Side-chain swaps in a nanobody designed against a bacterial CinA family protein

Target, a bacterial CinA family protein (possibly a single domain of it): MDELVKKLIANNLTIASCESLTGGLFAASLTKVSGVSKVYKGSLITYQNDAKIRLLGLFNEEIGRYGVISEYTASFMALKTKELLDVDIALSFTGNAGPDTLEGKKVGLVYIGICIKDKIKVFECNFNGNRDEIRNQSIDFAKKILLDYLSGKDLI

Starting nanobody (VHH): QVQLVETGGGLVQAGGSLRLSCAASGSTLGNYFMGWFRQAPGKEREFVATIYWKFDFTYYADSVKGRFTISRDNGKNMVYLQMHSLKPEDTAIYYCAAGRFGGLVSPSTVTYWGQGTQVTVSS

Computed backbone of the complex, before any changes:
């Protein structure tokens, strides 16, 4: 996280997250870094469906049609967080950390969204391991993708 | 108040292409989704495609993925639906739509409807 925060500061880029399965773990990992308040604005923790409805404006019909573990919901979470917090970069994390299946979807299925400028990219990830390992892999994946972007790679 | 006017409908042979346009006027579209729904005879209005006005976020019904492309021109307040590889099953009245709530993938979230434009695909 130190390298990520350093690069965000150097590029004068602000960041926020919308976290479901990760429950704020990205935010907690990021805020361990001294000076992070220069770039980190905050996060929305949308753990339950009702929190996604109330905080983001997602509708029940959309949840029924696409589910919350989906490319659609990950995209919606990222774009609304970027809008609401007025940041340069917004992340979203929605998926199944286990131990039970959810929406008929297997444990370890995680959608990670990234909204930068006027573009959104969603990564469909299939992580292995227990609940903690899936949550940590989600954070590590997002960090890797952000570092790649900041080194000049084209995400979209 | 937002007013939506569709153009570009017509008759086309199967496999052909058609481009629909939607001119939006009135209020600022800042936090709006814009999109297209369609209604075939005897059926309910169904979602086709949506685009967020602020960002290049798009989403498509499964039946049109890879064949239809939604785009926008913010300077002209226009939304477009480029249709390729048209099938007789695409025959419908196509409605431009706008709304602030959800991703505009359900008729229930639409705030403003256009009057519709007929697309007819002959076999």
């Amino acid at each position: 996280m130190d390298e990520l925060v350093k690069k965000l500061i150097a590029n004068n880029l602000t960041i926020a997250s919308c976290e479901s399965l990760t429950g704020g773990l990205f935010a907690a990992s990021l805020t361990k870094v001294s000076g992070v308040s220069k770039v980190y604005k905050g996060s929305l923790i949308t753990y339950q469906n009702d929190a996604k409805i109330r905080l983001l404006g997602l509708f029940n019909e959309e949840i029924g049609r696409y589910g919350v573990i989906s490319e659609y919901t990950a995209s919606f979470m990222a774009l609304k967080t970027k809008e609401l917090l007025d940041v340069d970069i917004a992340l979203s994390f929605t998926g199944n950390a286990g131990p039970d299946t959810l929406e008929g979807k297997k444990v370890g299925l995680v959608y990670i969204g990234i909204c930068i400028k006027d573009k959104i990219k969603v990564f469909e990830c299939n992580f292995n391991g227990n609940r903690d390992e899936i949550r940590n892999q989600s954070i590590d994946f997002a960090k890797k993708i952000l570092l790649d972007y900041l080194s000049g790679k084209d995400l979209i | 108040q937002v007013q939506l006017v569709e153009t570009g409908g017509g008759l086309v042979q199967a496999g052909g292409s058609l481009r629909l346009s939607c001119a939006a006027s009135g209020s600022t579209l800042g936090n709006y989704f814009m999109g297209w729904f369609r209604q075939a005879p005897g059926k309910e209005r169904e979602f086709v495609a949506t685009i967020y006005w602020k960002f290049d976020f798009t989403y498509y019904a499964d039946s049109v993925k890879g064949r239809f492309t939604i785009s926008r021109d913010n300077g002209k307040n226009m939304v477009y639906l480029q249709m390729h590889s048209l099938k007789p099953e695409d025959t419908a009245i196509y409605y431009c739509a706008a709304g602030r709530f959800g991703g505009l993938v359900s008729p229930s979230t639409v705030t403003y409807w256009g009057q519709g434009t007929q697309v007819t695909v002959s076999s």

Residues were numbered sequentially along each chain, not by an antibody scheme. Nothing was measured in the laboratory: all structures and binding effects were computational predictions.

The site on the target included a helical surface where Tyr66, Tyr72, Phe76 and Leu79 lay among charged residues such as Glu61, Glu62, Arg65 and Glu83. It extended to a loop carrying Gly57 and Phe59, and to the loop and strand running from Asp118 to Ile120. In the starting model, the nanobody's CDR3 lay against the region from Gly57 to Tyr72, CDR2 spanned from Tyr66 to Ile120, and CDR1 met Phe76, Leu79 and Glu83. Every swap was made in the nanobody, and each candidate was compared with the baseline, the best design up to that point.

Candidate 1. Swapping serine 106 to phenylalanine in CDR3 gave a design predicted to bind better. Ser106 had touched and hydrogen-bonded to the target's Glu61, whereas the ring lay against Phe59, Glu61, Glu62 and Arg65. The broader contact, with an aromatic neighbour and probably the carbon stretches of charged side chains, seemed to outweigh losing the bonds from both Ser106 and the nanobody's Ser108 to Glu61. This became the baseline.

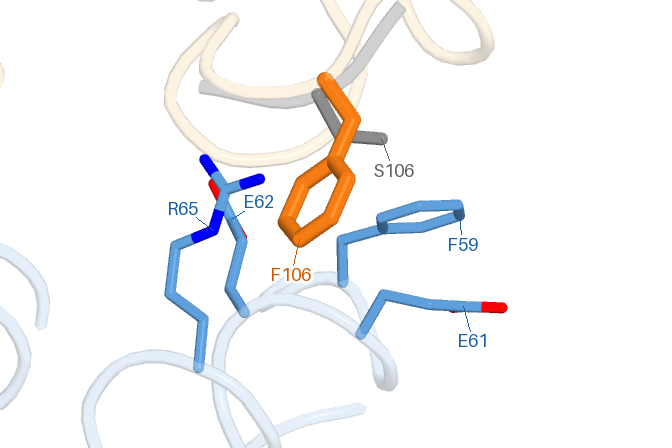
Serine 106 to phenylalanine beside target Phe59, Glu61, Glu62 and Arg65, with the old side chain gray, the new one orange and target residues blue. The close-ups each come from a single predicted structure, whose polar contacts are dashed; some don't hold up in repeat predictions, and the text doesn't count them.

Candidate 2. With glycine 102 to tyrosine in CDR3, predicted binding was far worse. Gly102 had made a backbone-to-backbone hydrogen bond with the target's Gly57, and the variant could not be placed reliably. Such a close main-chain approach may have left no room for a ring.

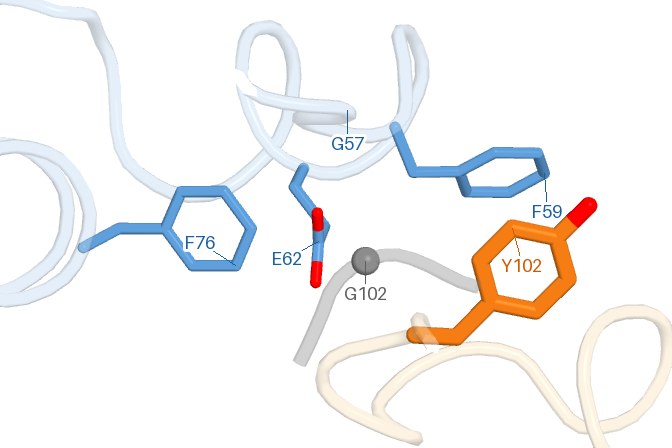
Glycine 102 to tyrosine, laid onto the baseline pose, with target Gly57, Phe59, Glu62 and Phe76.

Candidate 3. The CDR3 swap of leucine 104 to tyrosine was predicted to bind far worse. Leu104 had only grazed the target's Glu62, yet its replacement left no dependable model of the complex. The contacts did not explain this, though the leucine may have supported the loop's shape.

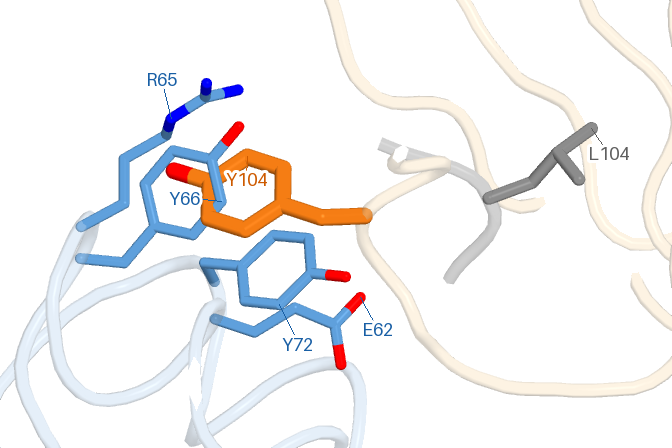
Leucine 104 to tyrosine, laid onto the baseline pose, with target Glu62, Arg65, Tyr66 and Tyr72.

Candidate 4. Changing threonine 109 to lysine in CDR3 made predicted binding worse. Both side chains rested on the target's Phe59, so the added length and charge found no new partner. The backbone hydrogen bond from the nanobody's Val105 to the target's Arg65 also disappeared, possibly through a small shift of the loop.

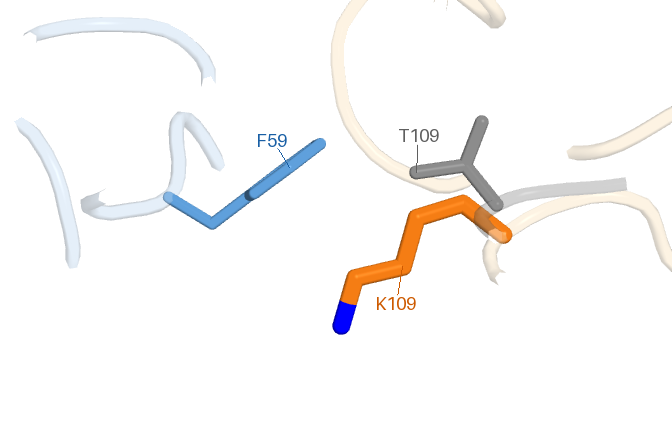
Threonine 109 to lysine beside target Phe59.

Candidate 5. Leucine 104 to arginine was predicted to bind far worse. The leucine's faint contact with the target's Glu62 gave way to an uncertain pose, although a positive charge might have seemed a match for that glutamate. As tyrosine had fared similarly, the position probably needed leucine's size or nonpolar character.

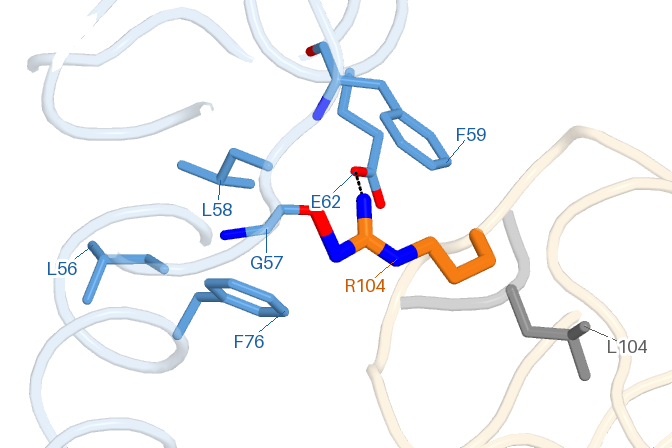
Leucine 104 to arginine with target Leu56, Gly57, Leu58, Phe59, Glu62 and Phe76.

Candidate 6. After phenylalanine 106 to leucine, the nanobody was predicted to bind worse. Leucine still met the target's Glu61 and Glu62 but no longer reached Phe59 or Arg65, and the backbone bond from the nanobody's Val105 to Arg65 was lost. The ring's breadth, beyond hydrophobicity alone, appeared to matter. Phe106 stayed.

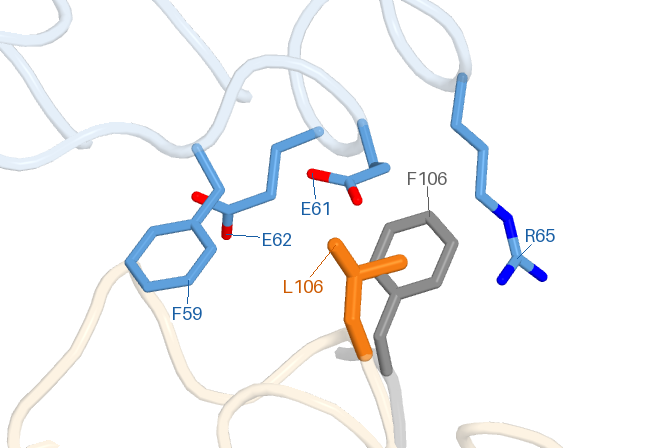
Phenylalanine 106 to leucine with target Phe59, Glu61, Glu62 and Arg65.

Candidate 7. Asparagine 31 to glycine in CDR1, phenylalanine 55 to threonine in CDR2 and phenylalanine 101 to tyrosine in CDR3 were together predicted to bind better. Asn31 had only brushed the target's Glu83 in the baseline, and glycine was similarly marginal near Lys80 and Glu83. Thr55 kept the contact with the target's Asp118 but gave up Leu79 and Lys82. Tyr101 settled against the target's Gly57 and Phe59, where Phe101 had lacked a consistent partner. The nanobody's Asp56 also gained a hydrogen bond to the backbone of the target's Ile120, while Val105 lost its bond to Arg65, so that loss did not always mean a worse prediction. No single swap could be credited, and all three entered the baseline.

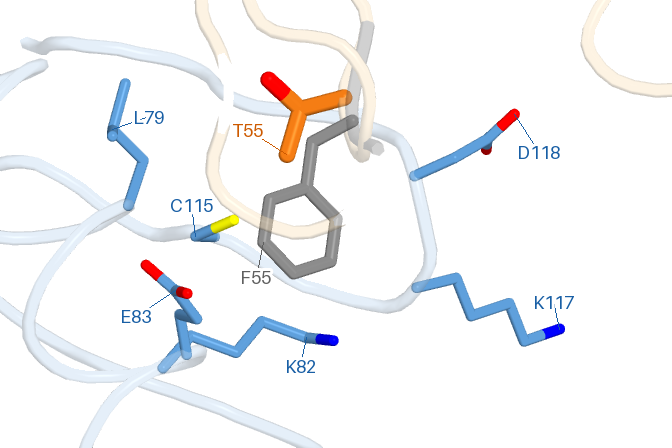
Phenylalanine 55 to threonine with target Leu79, Lys82, Glu83, Cys115, Lys117 and Asp118.

Candidate 8. Combining phenylalanine 33 to isoleucine in CDR1 with tyrosine 101 to phenylalanine and phenylalanine 106 to leucine gave far worse predicted binding and no trustworthy pose. On the target, Phe33 had covered Phe76 and Leu79, Tyr101 had met Gly57 and Phe59, and Phe106 had spanned the patch from Phe59 to Arg65. Trimming all three may have removed too much packing. Leu106 alone had already been unfavorable, but the shares of the other swaps remained unknown.

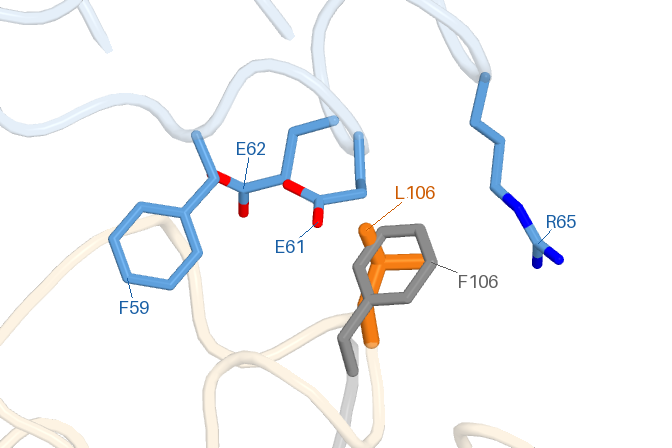
Phenylalanine 106 to leucine among target Phe59, Glu61, Glu62 and Arg65.

Candidate 9. The design carrying tyrosine 52 to tryptophan in CDR2, with glycine 103 to lysine and serine 108 to leucine in CDR3, was predicted to bind far worse. Tyr52 had leaned on the target's Leu79 and hydrogen-bonded to Glu83, Gly103 had bonded through its backbone to Glu62, and Ser108 had scarcely reached Phe59. The variant found no convincing placement. Each swap added bulk, so crowding was plausible but could not be traced to one position.

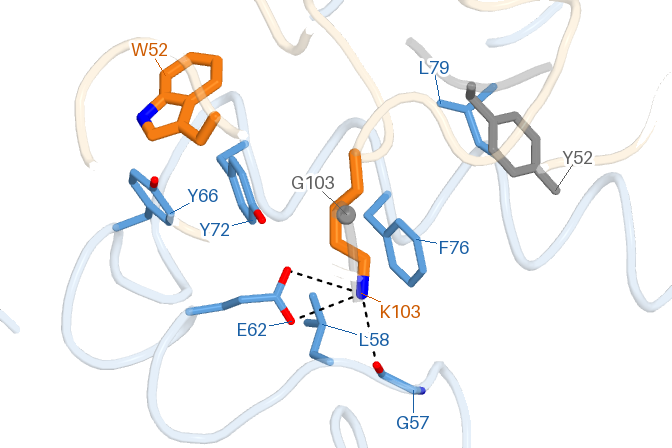
Glycine 103 to lysine and tyrosine 52 to tryptophan with target Gly57, Leu58, Glu62, Tyr66, Tyr72, Phe76 and Leu79.

Candidate 10. Predicted binding was better with valine 105 to threonine in CDR3. Valine had packed against the target's Glu62 and Tyr66. Threonine, similar in shape but bearing a hydroxyl, hydrogen-bonded to Glu62, touched Tyr66 and Tyr72, and restored the backbone bond to Arg65. It probably suited this mixed surface by giving the carboxylate a partner without adding bulk. Thr105 was carried forward.

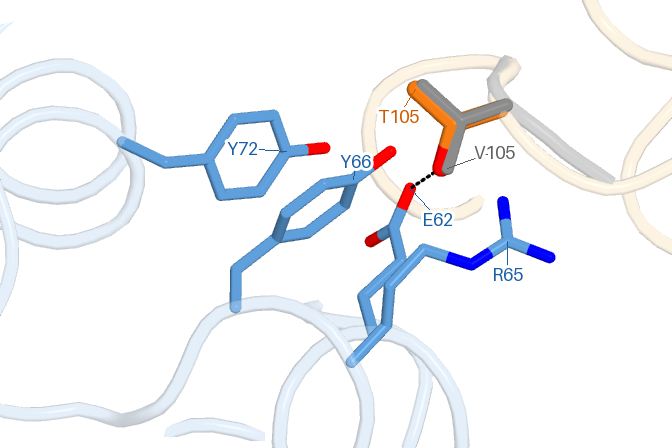
Valine 105 to threonine with target Glu62, Arg65, Tyr66 and Tyr72.

Candidate 11. Glycine 31 to aspartate, glycine 103 to serine and serine 108 to glycine, made together, were predicted to bind far worse. No reliable complex emerged. Gly31 had been only loosely near the target's Lys80 and Glu83, and Ser108 near Phe59, but Gly103 had made backbone hydrogen bonds to Glu62 and Tyr72. That made position 103 the likeliest suspect, although an aspartate near Glu83 or a more flexible CDR3 could also have contributed.

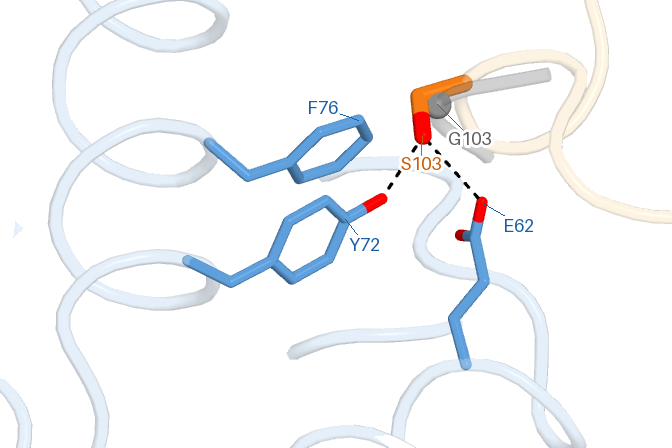
Glycine 103 to serine with target Glu62, Tyr72 and Phe76.

Candidate 12. Leucine 104 to tyrosine, repeated on the newer baseline, was again predicted to bind far worse. Leu104 still made only a glancing contact with the target's Glu62, and the variant's position was again uncertain. The intervening swaps had not relieved this sensitivity, consistent with a role within the loop itself.

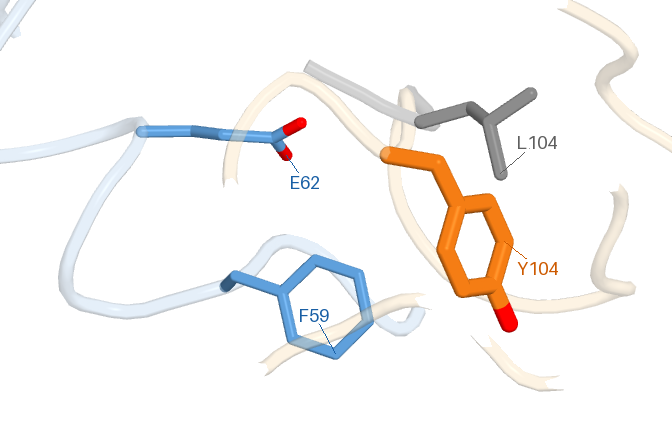
Leucine 104 to tyrosine with target Phe59 and Glu62.

Candidate 13. Swapping the nanobody's tyrosine 59 to leucine in CDR2 led to better predicted binding. Both residues lay against the target's Tyr66 and Tyr72, so this contact did not require a ring. Elsewhere, the nanobody's Arg100 gained a backbone hydrogen bond with the target's Lys80, and Thr105 lost touch with Tyr72. The smaller side chain may have let the nanobody settle differently, though the local contacts did not explain the gain. Leu59 joined the baseline.

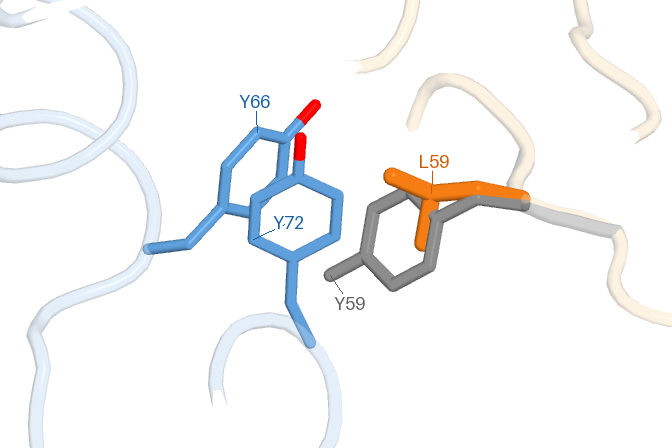
Tyrosine 59 to leucine with target Tyr66 and Tyr72.

Candidate 14. With tyrosine 52 to phenylalanine, aspartate 56 to tryptophan in CDR2 and glycine 102 to leucine, the prediction was for far worse binding. The swaps removed the hydroxyl suited to bonding with the target's Glu83, replaced an aspartate engaged with Asp118, Lys119 and Ile120, and added a side chain where the backbone had paired with Gly57. No credible pose remained. The change at 102 might have sufficed, given candidate 2, but the effects were not separated.

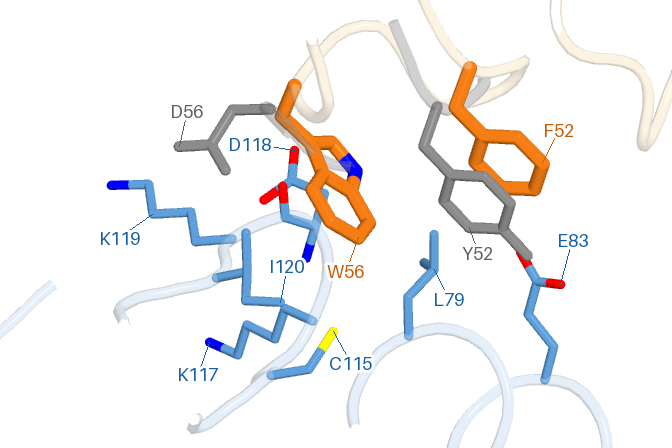
Aspartate 56 to tryptophan and tyrosine 52 to phenylalanine with target Leu79, Glu83, Cys115, Lys117, Asp118, Lys119 and Ile120.

Candidate 15. Threonine 105 to tryptophan was predicted to bind far worse. Threonine had hydrogen-bonded to the target's Glu62 and Arg65 while touching Tyr66, whereas the tryptophan variant could not be docked with any certainty. Since valine and threonine had both been accommodated, the large indole probably exceeded the available space.

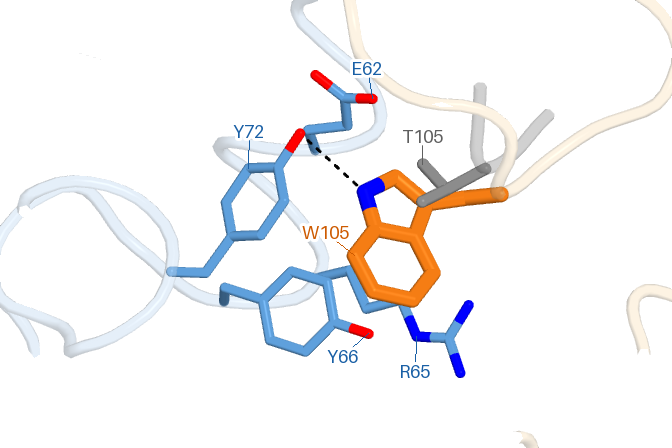
Threonine 105 to tryptophan with target Glu62, Arg65, Tyr66 and Tyr72.

Candidate 16. Aspartate 56 to methionine resulted in worse predicted binding. The main-chain hydrogen bond with the target's Asp118 survived, but the contact with Lys119 and the bond to the backbone of Ile120 did not. A short carboxylate apparently suited the exposed backbone and neighbouring lysine better than a nonpolar chain. Asp56 was retained.

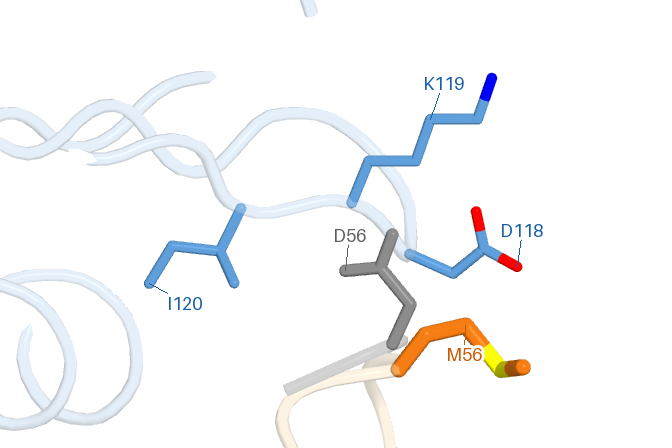
Aspartate 56 to methionine with target Asp118, Lys119 and Ile120.

The best design overall was candidate 13, which had a confidently modelled interface and was predicted to bind far better than the start. It carried asparagine 31 to glycine, phenylalanine 55 to threonine, tyrosine 59 to leucine, phenylalanine 101 to tyrosine, valine 105 to threonine and serine 106 to phenylalanine.

Final nanobody: QVQLVETGGGLVQAGGSLRLSCAASGSTLGGYFMGWFRQAPGKEREFVATIYWKTDFTLYADSVKGRFTISRDNGKNMVYLQMHSLKPEDTAIYYCAAGRYGGLTFPSTVTYWGQGTQVTVSS

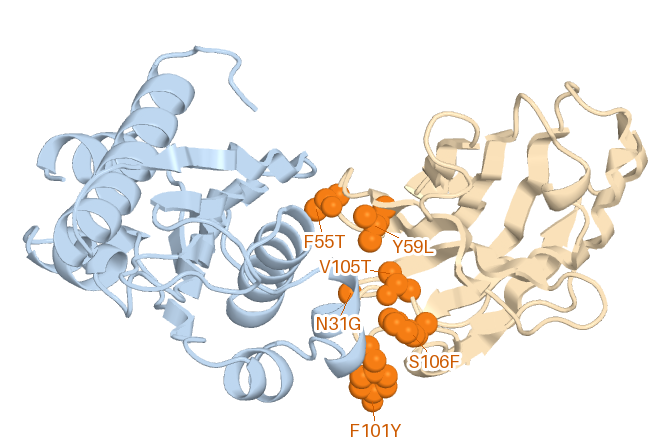
The whole final complex, with the target pale blue, the nanobody pale orange and the side chains that differ from the start as orange spheres.

For this target, the predictions favored a CDR3 that brought its backbone close, with Gly102 bonded to the target's Gly57 and Gly103 to Glu62 and Tyr72. They favored a broad aromatic ring at nanobody position 106, across the target's Phe59, Glu61, Glu62 and Arg65, and a small hydroxyl-bearing residue at 105, between Glu62 and Tyr66. Threonine was preferred to lysine at 109, beside the target's Phe59.

In CDR2, the predictions favored leucine over tyrosine at 59, against the target's Tyr66 and Tyr72, and aspartate at 56, along Asp118 to Ile120. The final model also rested on the nanobody's Phe33 against Phe76, Tyr52 against Leu79 and Glu83, and Phe57 against Tyr72, Ser75, Leu79 and Ile120, although none was tested alone. Gly31, Thr55 and Tyr101 were supported only as a group.

The predictions argued against bulk at nanobody positions 102 and 105, a smaller side chain at 106, a nonpolar one at 56, and tyrosine or arginine in place of Leu104, however little that leucine touched the target. Replacing Gly103 also looked risky, though it was only ever changed alongside other residues.